# Substitutions in an antibody Fv designed against a Streptomyces acyl carrier protein

Target, a Streptomyces acyl carrier protein: MAASETATLLDEERLRIKELVCGILELNAADVTDDSLFQAELGADSLSLLEVQAVLEQEYNVSLEDLELSDMTNLAALYAAVAGARGPAE

Starting Fv: VH: QVQLQQSGAELVKPGASVKLSCKASGYTLTSHQMNWVRQRPEQGLEWIGWISIRIGKTQYNEKFKGKATLTTDTSSSTAYMQLSRLTSEDSAVYFCARVDDENTFAYWGQGTLVTVSA VL: DIVMTQSPATLSVTPGDRVSLSCRASQSIKKYLHWYQQKSHESPRLLIKYASTLMSGIPSRFSGSGSGSDFTLSINSVEPEDVGVYYCQNILELPLTFGAGTKLELK

The site centred on target residues Leu37 to Gly43, which offered nonpolar surface, accessible backbone and the acidic Glu41. Heavy-chain Trp50 lay across this stretch and hydrogen-bonded to the backbone of target Ala40, a residue also contacted by light-chain Leu94 and Leu96. Around this centre, heavy-chain Arg54 formed a salt bridge with target Asp31, as did light-chain Lys30 with target Asp71.

Residues are numbered sequentially along each chain, and each round modified the best design so far, called the parent. All structures and binding effects were model predictions, so experiments might show otherwise.

## Round 1: heavy-chain Ile55Val

Heavy-chain Ile55Val was predicted to make the binder inferior to the parent. In CDR-H2, isoleucine had contacted target Leu27, Asp31 and Leu42, whereas valine reached only Leu42. Neighbouring heavy-chain Arg54 also lost its hydrogen bond to the target Asp31 backbone. Isoleucine's extra carbon probably filled this patch and steadied the loop, and the parent was kept.

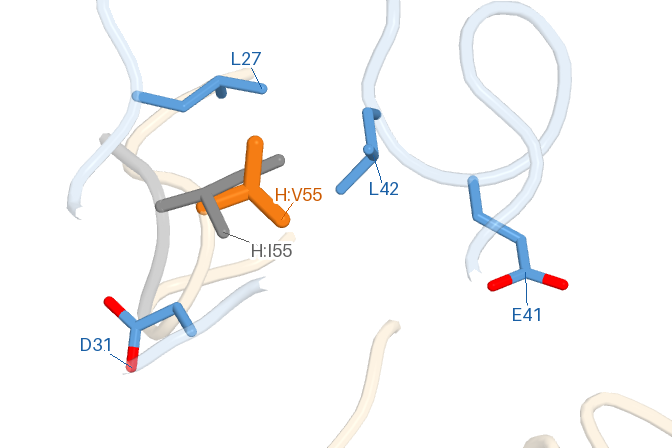
Heavy-chain Ile55Val near target Leu27, Asp31 and Leu42, with the old side chain gray, the new one orange and target residues blue. Only one of the repeated predictions is pictured each time, with dashes for its possible hydrogen bonds; the description keeps to bonds found in a majority of the models.

## Round 2: heavy-chain Arg54Leu and Ile55Lys; light-chain Lys30Trp and Tyr32Phe

Compared with the parent, the binder carrying these four substitutions showed a large loss of predicted affinity. It could not be placed reliably on the target, leaving its contacts unknown. Heavy-chain Leu54 and light-chain Trp30 lacked the charges needed for the two salt bridges, while heavy-chain Lys55 put a charge at a nonpolar contact. Any of these could have contributed, and none of the four was retained.

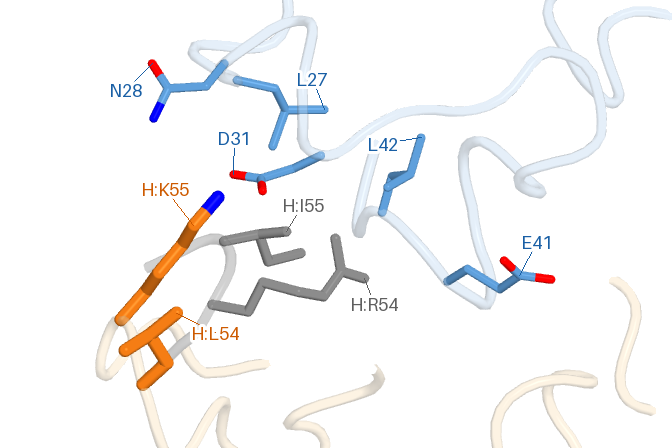
Heavy-chain Arg54Leu and Ile55Lys, overlaid on the parent's pose near target Leu27, Asp31 and Leu42.

## Round 3: heavy-chain Arg54Lys, Ile55Thr and Gln59Arg; light-chain Tyr32Gln

In the model, this set appeared to leave the binder much worse at binding, with no dependable bound arrangement. Heavy-chain position 54 stayed positive, but a new charge replaced the glutamine resting on target Gly43. Smaller polar residues also replaced the isoleucine against target Leu42 and the tyrosine against target Leu37. Lost hydrophobic packing was one plausible cause, and the set was discarded.

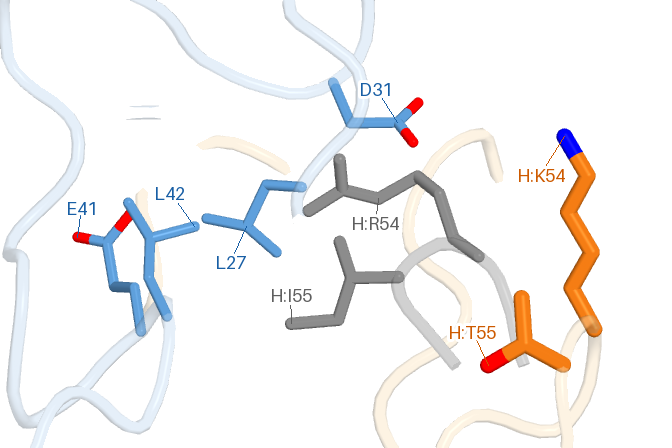
Heavy-chain Arg54Lys and Ile55Thr, superposed on the parent's pose beside target Leu27, Asp31 and Leu42.

## Round 4: heavy-chain Asn103Tyr; light-chain Leu96Phe

Together, heavy-chain Asn103Tyr and light-chain Leu96Phe pushed predicted binding downward. The CDR-H3 asparagine had hydrogen-bonded to target Glu41, and the CDR-L3 leucine had rested against target Ala40. The variant's placement was uncertain, but one or both rings may have crowded the centre of the site. The parent stayed.

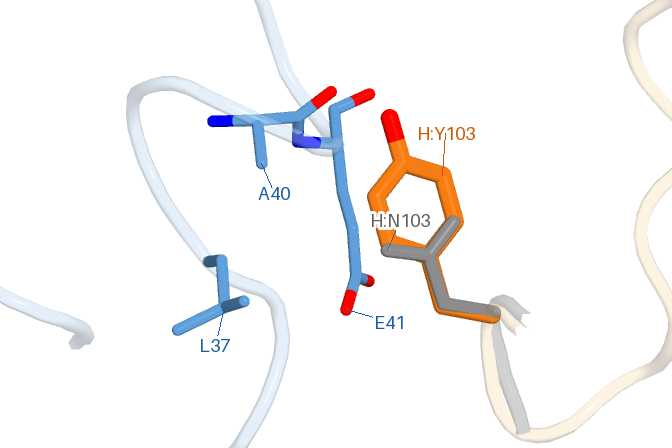
Heavy-chain Asn103Tyr, overlaid on the parent's pose near target Leu37, Ala40 and Glu41.

## Round 5: light-chain Lys30Gln and Ile91Val

After light-chain Lys30Gln and Ile91Val, the modelled interface was more stable. In CDR-L1, lysine had paired with target Asp71 and contacted Thr73. Glutamine instead hydrogen-bonded to target Thr73 and the Ser70 backbone. Valine, like isoleucine before it, only grazed target Leu37 and Ala40.

Nearby, light-chain Tyr32 gained contact with target Thr73, and light-chain Leu92 formed a backbone-to-backbone hydrogen bond with target Ala40. Closer seating of the light chain may have outweighed the lost salt bridge, although the two substitutions were not tested separately. Both were carried forward.

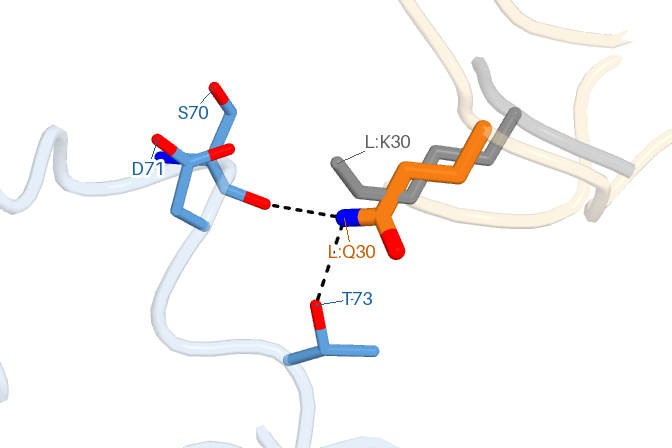
Light-chain Lys30Gln with target Ser70, Asp71 and Thr73.

## Round 6: heavy-chain Lys57Arg

Heavy-chain Lys57Arg was expected to leave binding about unchanged. This CDR-H2 lysine had hydrogen-bonded to the backbone of target Leu42. Arginine, with more donor groups, kept that bond, added one to the target Leu25 backbone and contacted Leu27. The extra contacts brought no clear computed benefit, so the parent kept lysine.

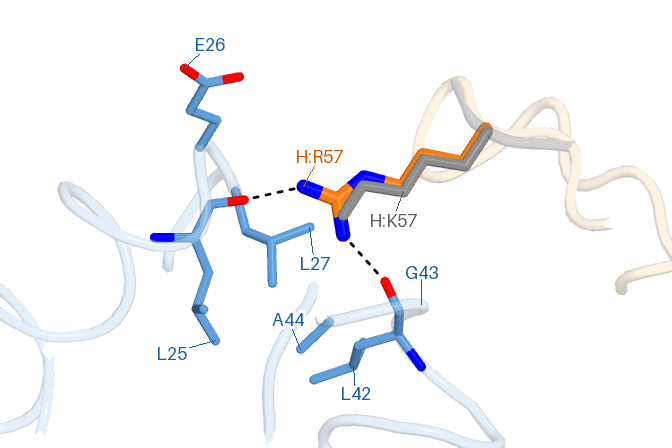
Heavy-chain Lys57Arg among target Leu25, Leu27 and Leu42.

## Round 7: heavy-chain Trp50Arg and Ile55Ser; light-chain Tyr50Val and Leu96Ser

These four substitutions made the binder far inferior to the parent in predicted binding, and no credible complex emerged. They removed the tryptophan covering target Leu42 and Gly43, the isoleucine against Asp31 and Leu42, and the leucine against Ala40. Light-chain Tyr50 had only brushed target Glu41. Stripping so much nonpolar surface probably undermined the interface core, and the variant was dropped.

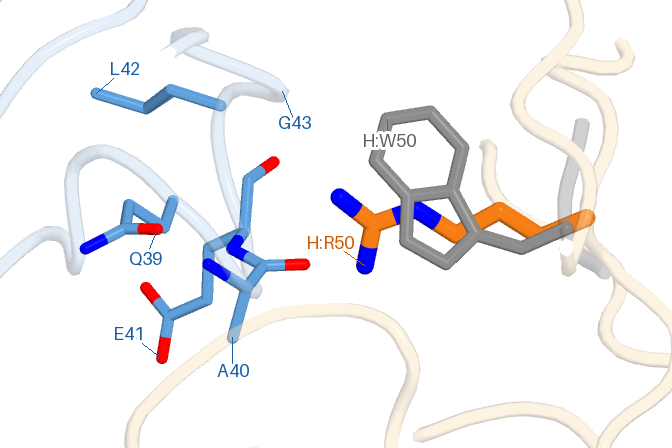
Heavy-chain Trp50Arg, superposed on the parent's pose along target Gln39 to Gly43.

## Round 8: heavy-chain Glu102Arg

Relative to the parent, the binder carrying heavy-chain Glu102Arg showed a large loss of computed affinity. Neither side chain at this CDR-H3 position made steady target contact, although light-chain Leu96 lost its packing against target Ala40. The contacts did not explain so large an effect. The parent was retained.

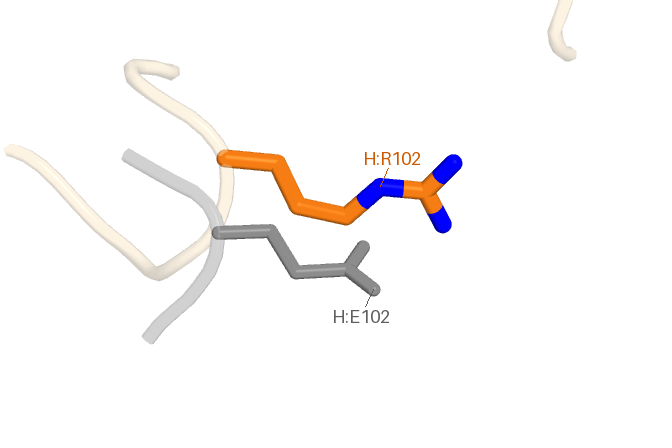
Heavy-chain Glu102Arg, with no target residue near enough to draw.

## Round 9: heavy-chain Lys57Trp

In the model, heavy-chain Lys57Trp appeared to leave the binder much worse at binding the target. Lysine had bonded to the target Leu42 backbone, whereas the variant had no reliable placement. Since arginine had been tolerated, this position seemed to need a flexible, positive donor rather than a rigid, bulky ring. Tryptophan was rejected.

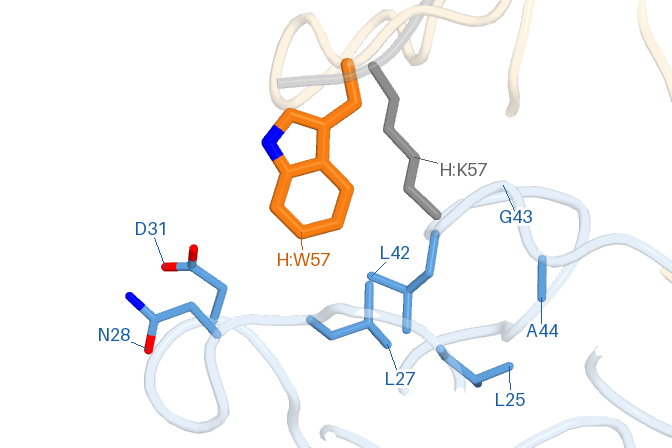
Heavy-chain Lys57Trp near target Leu25, Leu27 and Leu42.

## Round 10: heavy-chain Lys57Arg, Glu102Arg and Asn103Thr; light-chain Glu93Ile

This combination pushed predicted binding upward and became the parent. Heavy-chain Arg57 again added contacts with target Leu25 and Leu27. Heavy-chain Arg102 now lay against target Asp35 and Glu41, hydrogen-bonding to the backbone of the first and forming a salt bridge with the second. Heavy-chain Thr103 still touched target Glu41 but lacked asparagine's hydrogen bond.

Light-chain Ile93 kept glutamate's contact with target Gln39 and also reached Ser70. New hydrogen bonds joined heavy-chain Gln59 to the target Gly43 backbone, and the light-chain Leu94 backbone to target Gln39.

Heavy-chain Glu102Arg had been strongly disfavoured alone, so context mattered. Threonine may have freed target Glu41 to pair with the arginine, and removing the light-chain glutamate may have suited this acidic surface, but neither effect was isolated.

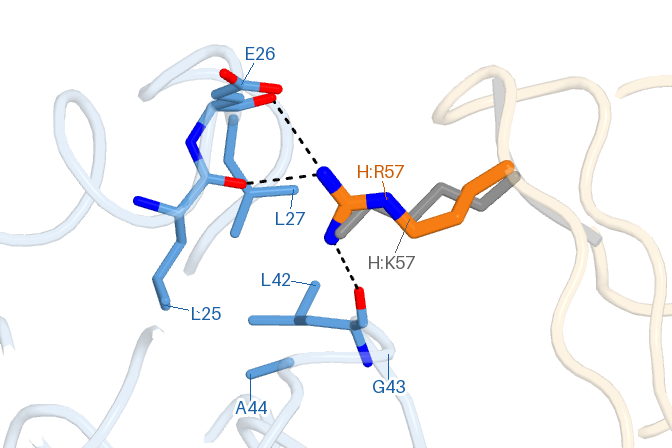
Heavy-chain Lys57Arg beside target Leu25 to Leu27 and Leu42 to Ala44.

## Round 11: light-chain Ile29Val

After light-chain Ile29Val, the modelled interface was about as stable as before. Neither residue at this CDR-L1 position contacted the target steadily. A hydrogen bond from heavy-chain Gln33 to the target Glu41 backbone disappeared at little apparent cost. The parent kept isoleucine.

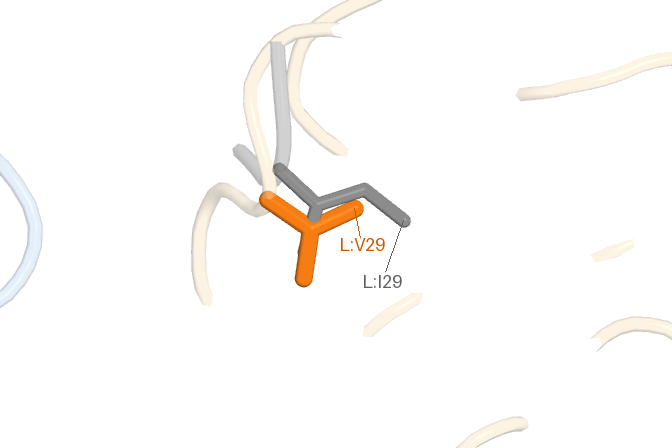
Light-chain Ile29Val, with no target residue within drawing range.

## Round 12: heavy-chain Gln33Lys, Ile53Leu and Phe105Leu; light-chain Ile93Glu

These substitutions were expected to weaken binding greatly, and the complex was poorly defined. Heavy-chain Gln33 had bonded to the target Glu41 backbone, while heavy-chain Ile53 and Phe105 had made no lasting target contact. Light-chain Ile93Glu returned a negative charge to the position against target Gln39 and Ser70. That charge was a possible cause, as were changes in heavy-chain loop shape. All four were discarded.

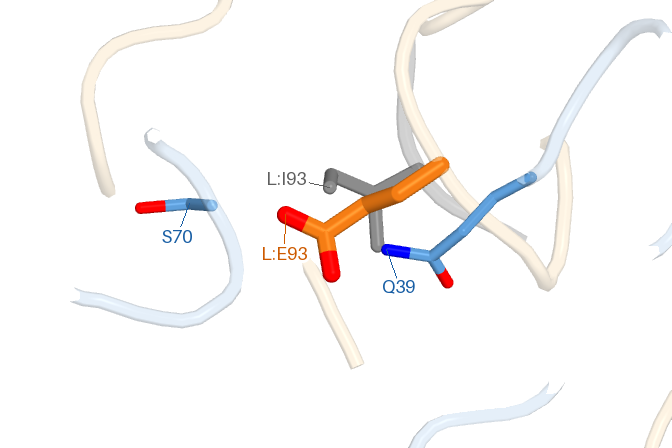
Light-chain Ile93Glu with target Gln39 and Ser70.

## Round 13: heavy-chain Ile55Lys and Asp101Arg; light-chain Tyr32Val and Ile93Tyr

This set was predicted to make the binder far inferior to the parent, and it gave no trustworthy contacts. Heavy-chain Asp101 had scarcely reached target Glu41, but the other three positions had supplied packing, including light-chain Tyr32 against target Leu37 and Thr73. Added positive charge apparently could not compensate for altered shape, even on an acidic target. The parent stood.

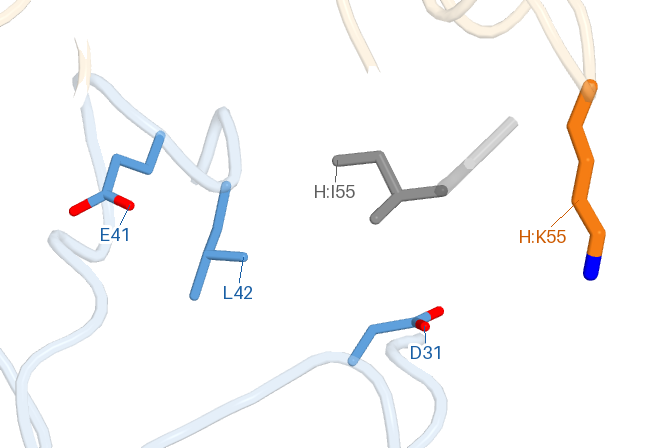
Heavy-chain Ile55Lys, overlaid on the parent's pose near target Asp31, Glu41 and Leu42.

## Round 14: heavy-chain Thr103Asn; light-chain Ile93Glu

Compared with the parent, the binder carrying these two reversions showed a large loss of predicted affinity. Threonine had contacted target Glu41, and isoleucine target Gln39 and Ser70, but the variant could not be positioned reliably. Both restored residues had been accommodated in earlier parents, suggesting that heavy-chain Arg102 depended on the threonine, the isoleucine or both. Neither reversion was kept.

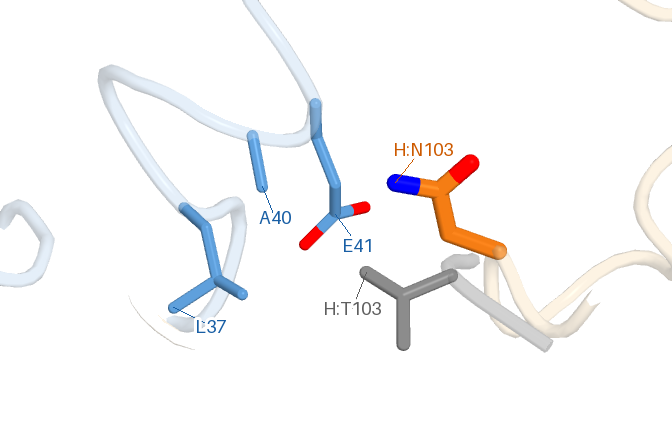
Heavy-chain Thr103Asn, superposed on the parent's pose beside target Leu37, Ala40 and Glu41.

## Round 15: heavy-chain Thr104Ala

In the model, heavy-chain Thr104Ala appeared to leave the binder better at binding the target. Neither residue at this CDR-H3 position made steady target contact, and heavy-chain Gln33 lost its bond to the target Glu41 backbone. The contacts therefore did not explain the gain, though a smaller side chain may have let the loop settle. Alanine was retained.

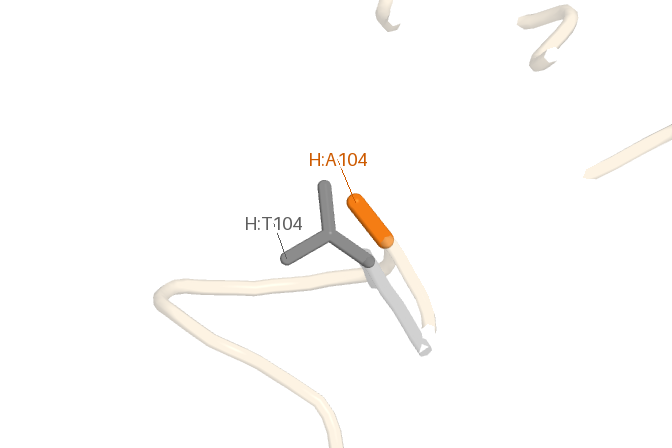
Heavy-chain Thr104Ala, with no target residue close enough to show.

## The final design and the target's preferences

The round 15 design was best overall, with far better predicted binding than the start. It carried heavy-chain Lys57Arg, Glu102Arg, Asn103Thr and Thr104Ala, and light-chain Lys30Gln, Ile91Val and Glu93Ile.

Final Fv: VH: QVQLQQSGAELVKPGASVKLSCKASGYTLTSHQMNWVRQRPEQGLEWIGWISIRIGRTQYNEKFKGKATLTTDTSSSTAYMQLSRLTSEDSAVYFCARVDDRTAFAYWGQGTLVTVSA VL: DIVMTQSPATLSVTPGDRVSLSCRASQSIQKYLHWYQQKSHESPRLLIKYASTLMSGIPSRFSGSGSGSDFTLSINSVEPEDVGVYYCQNVLILPLTFGAGTKLELK

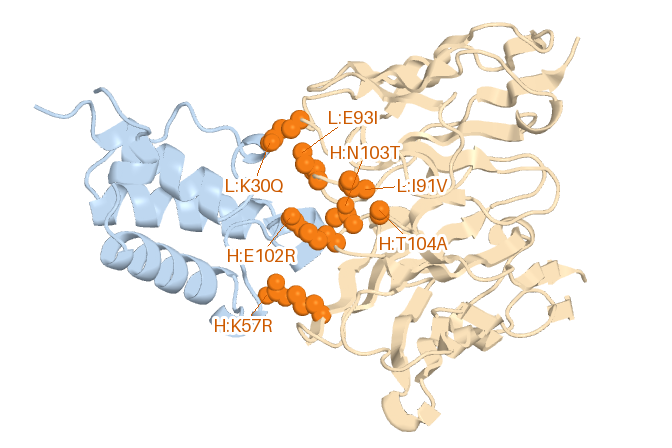
The final complex, with the target pale blue, the binder pale orange and side chains differing from the start as orange spheres.

The predictions favoured a hydrophobic core over target Leu37 to Gly43, supplied by aromatic heavy-chain Trp50 and light-chain Tyr32, and by aliphatic heavy-chain Ile55 and light-chain Ile93, Leu94 and Leu96. Only heavy-chain Ile55 was probed alone, and even shortening it to valine was unfavourable.

Around the core, they favoured donors able to reach the target backbone: heavy-chain Arg54 at target Asp31, lysine or arginine at heavy-chain position 57, heavy-chain Gln59 at target Gly43, and light-chain Gln30, introduced with Val91, at target Ser70. In CDR-H3 they favoured a small residue at heavy-chain position 104, and Arg102 against target Glu41 when accompanied by heavy-chain Arg57 and Thr103 and light-chain Ile93.

The predictions argued against tryptophan at heavy-chain position 57, paired aromatic substitutions at heavy-chain 103 and light-chain 96, combinations that made the core polar, and added positive charge without a suitably placed partner.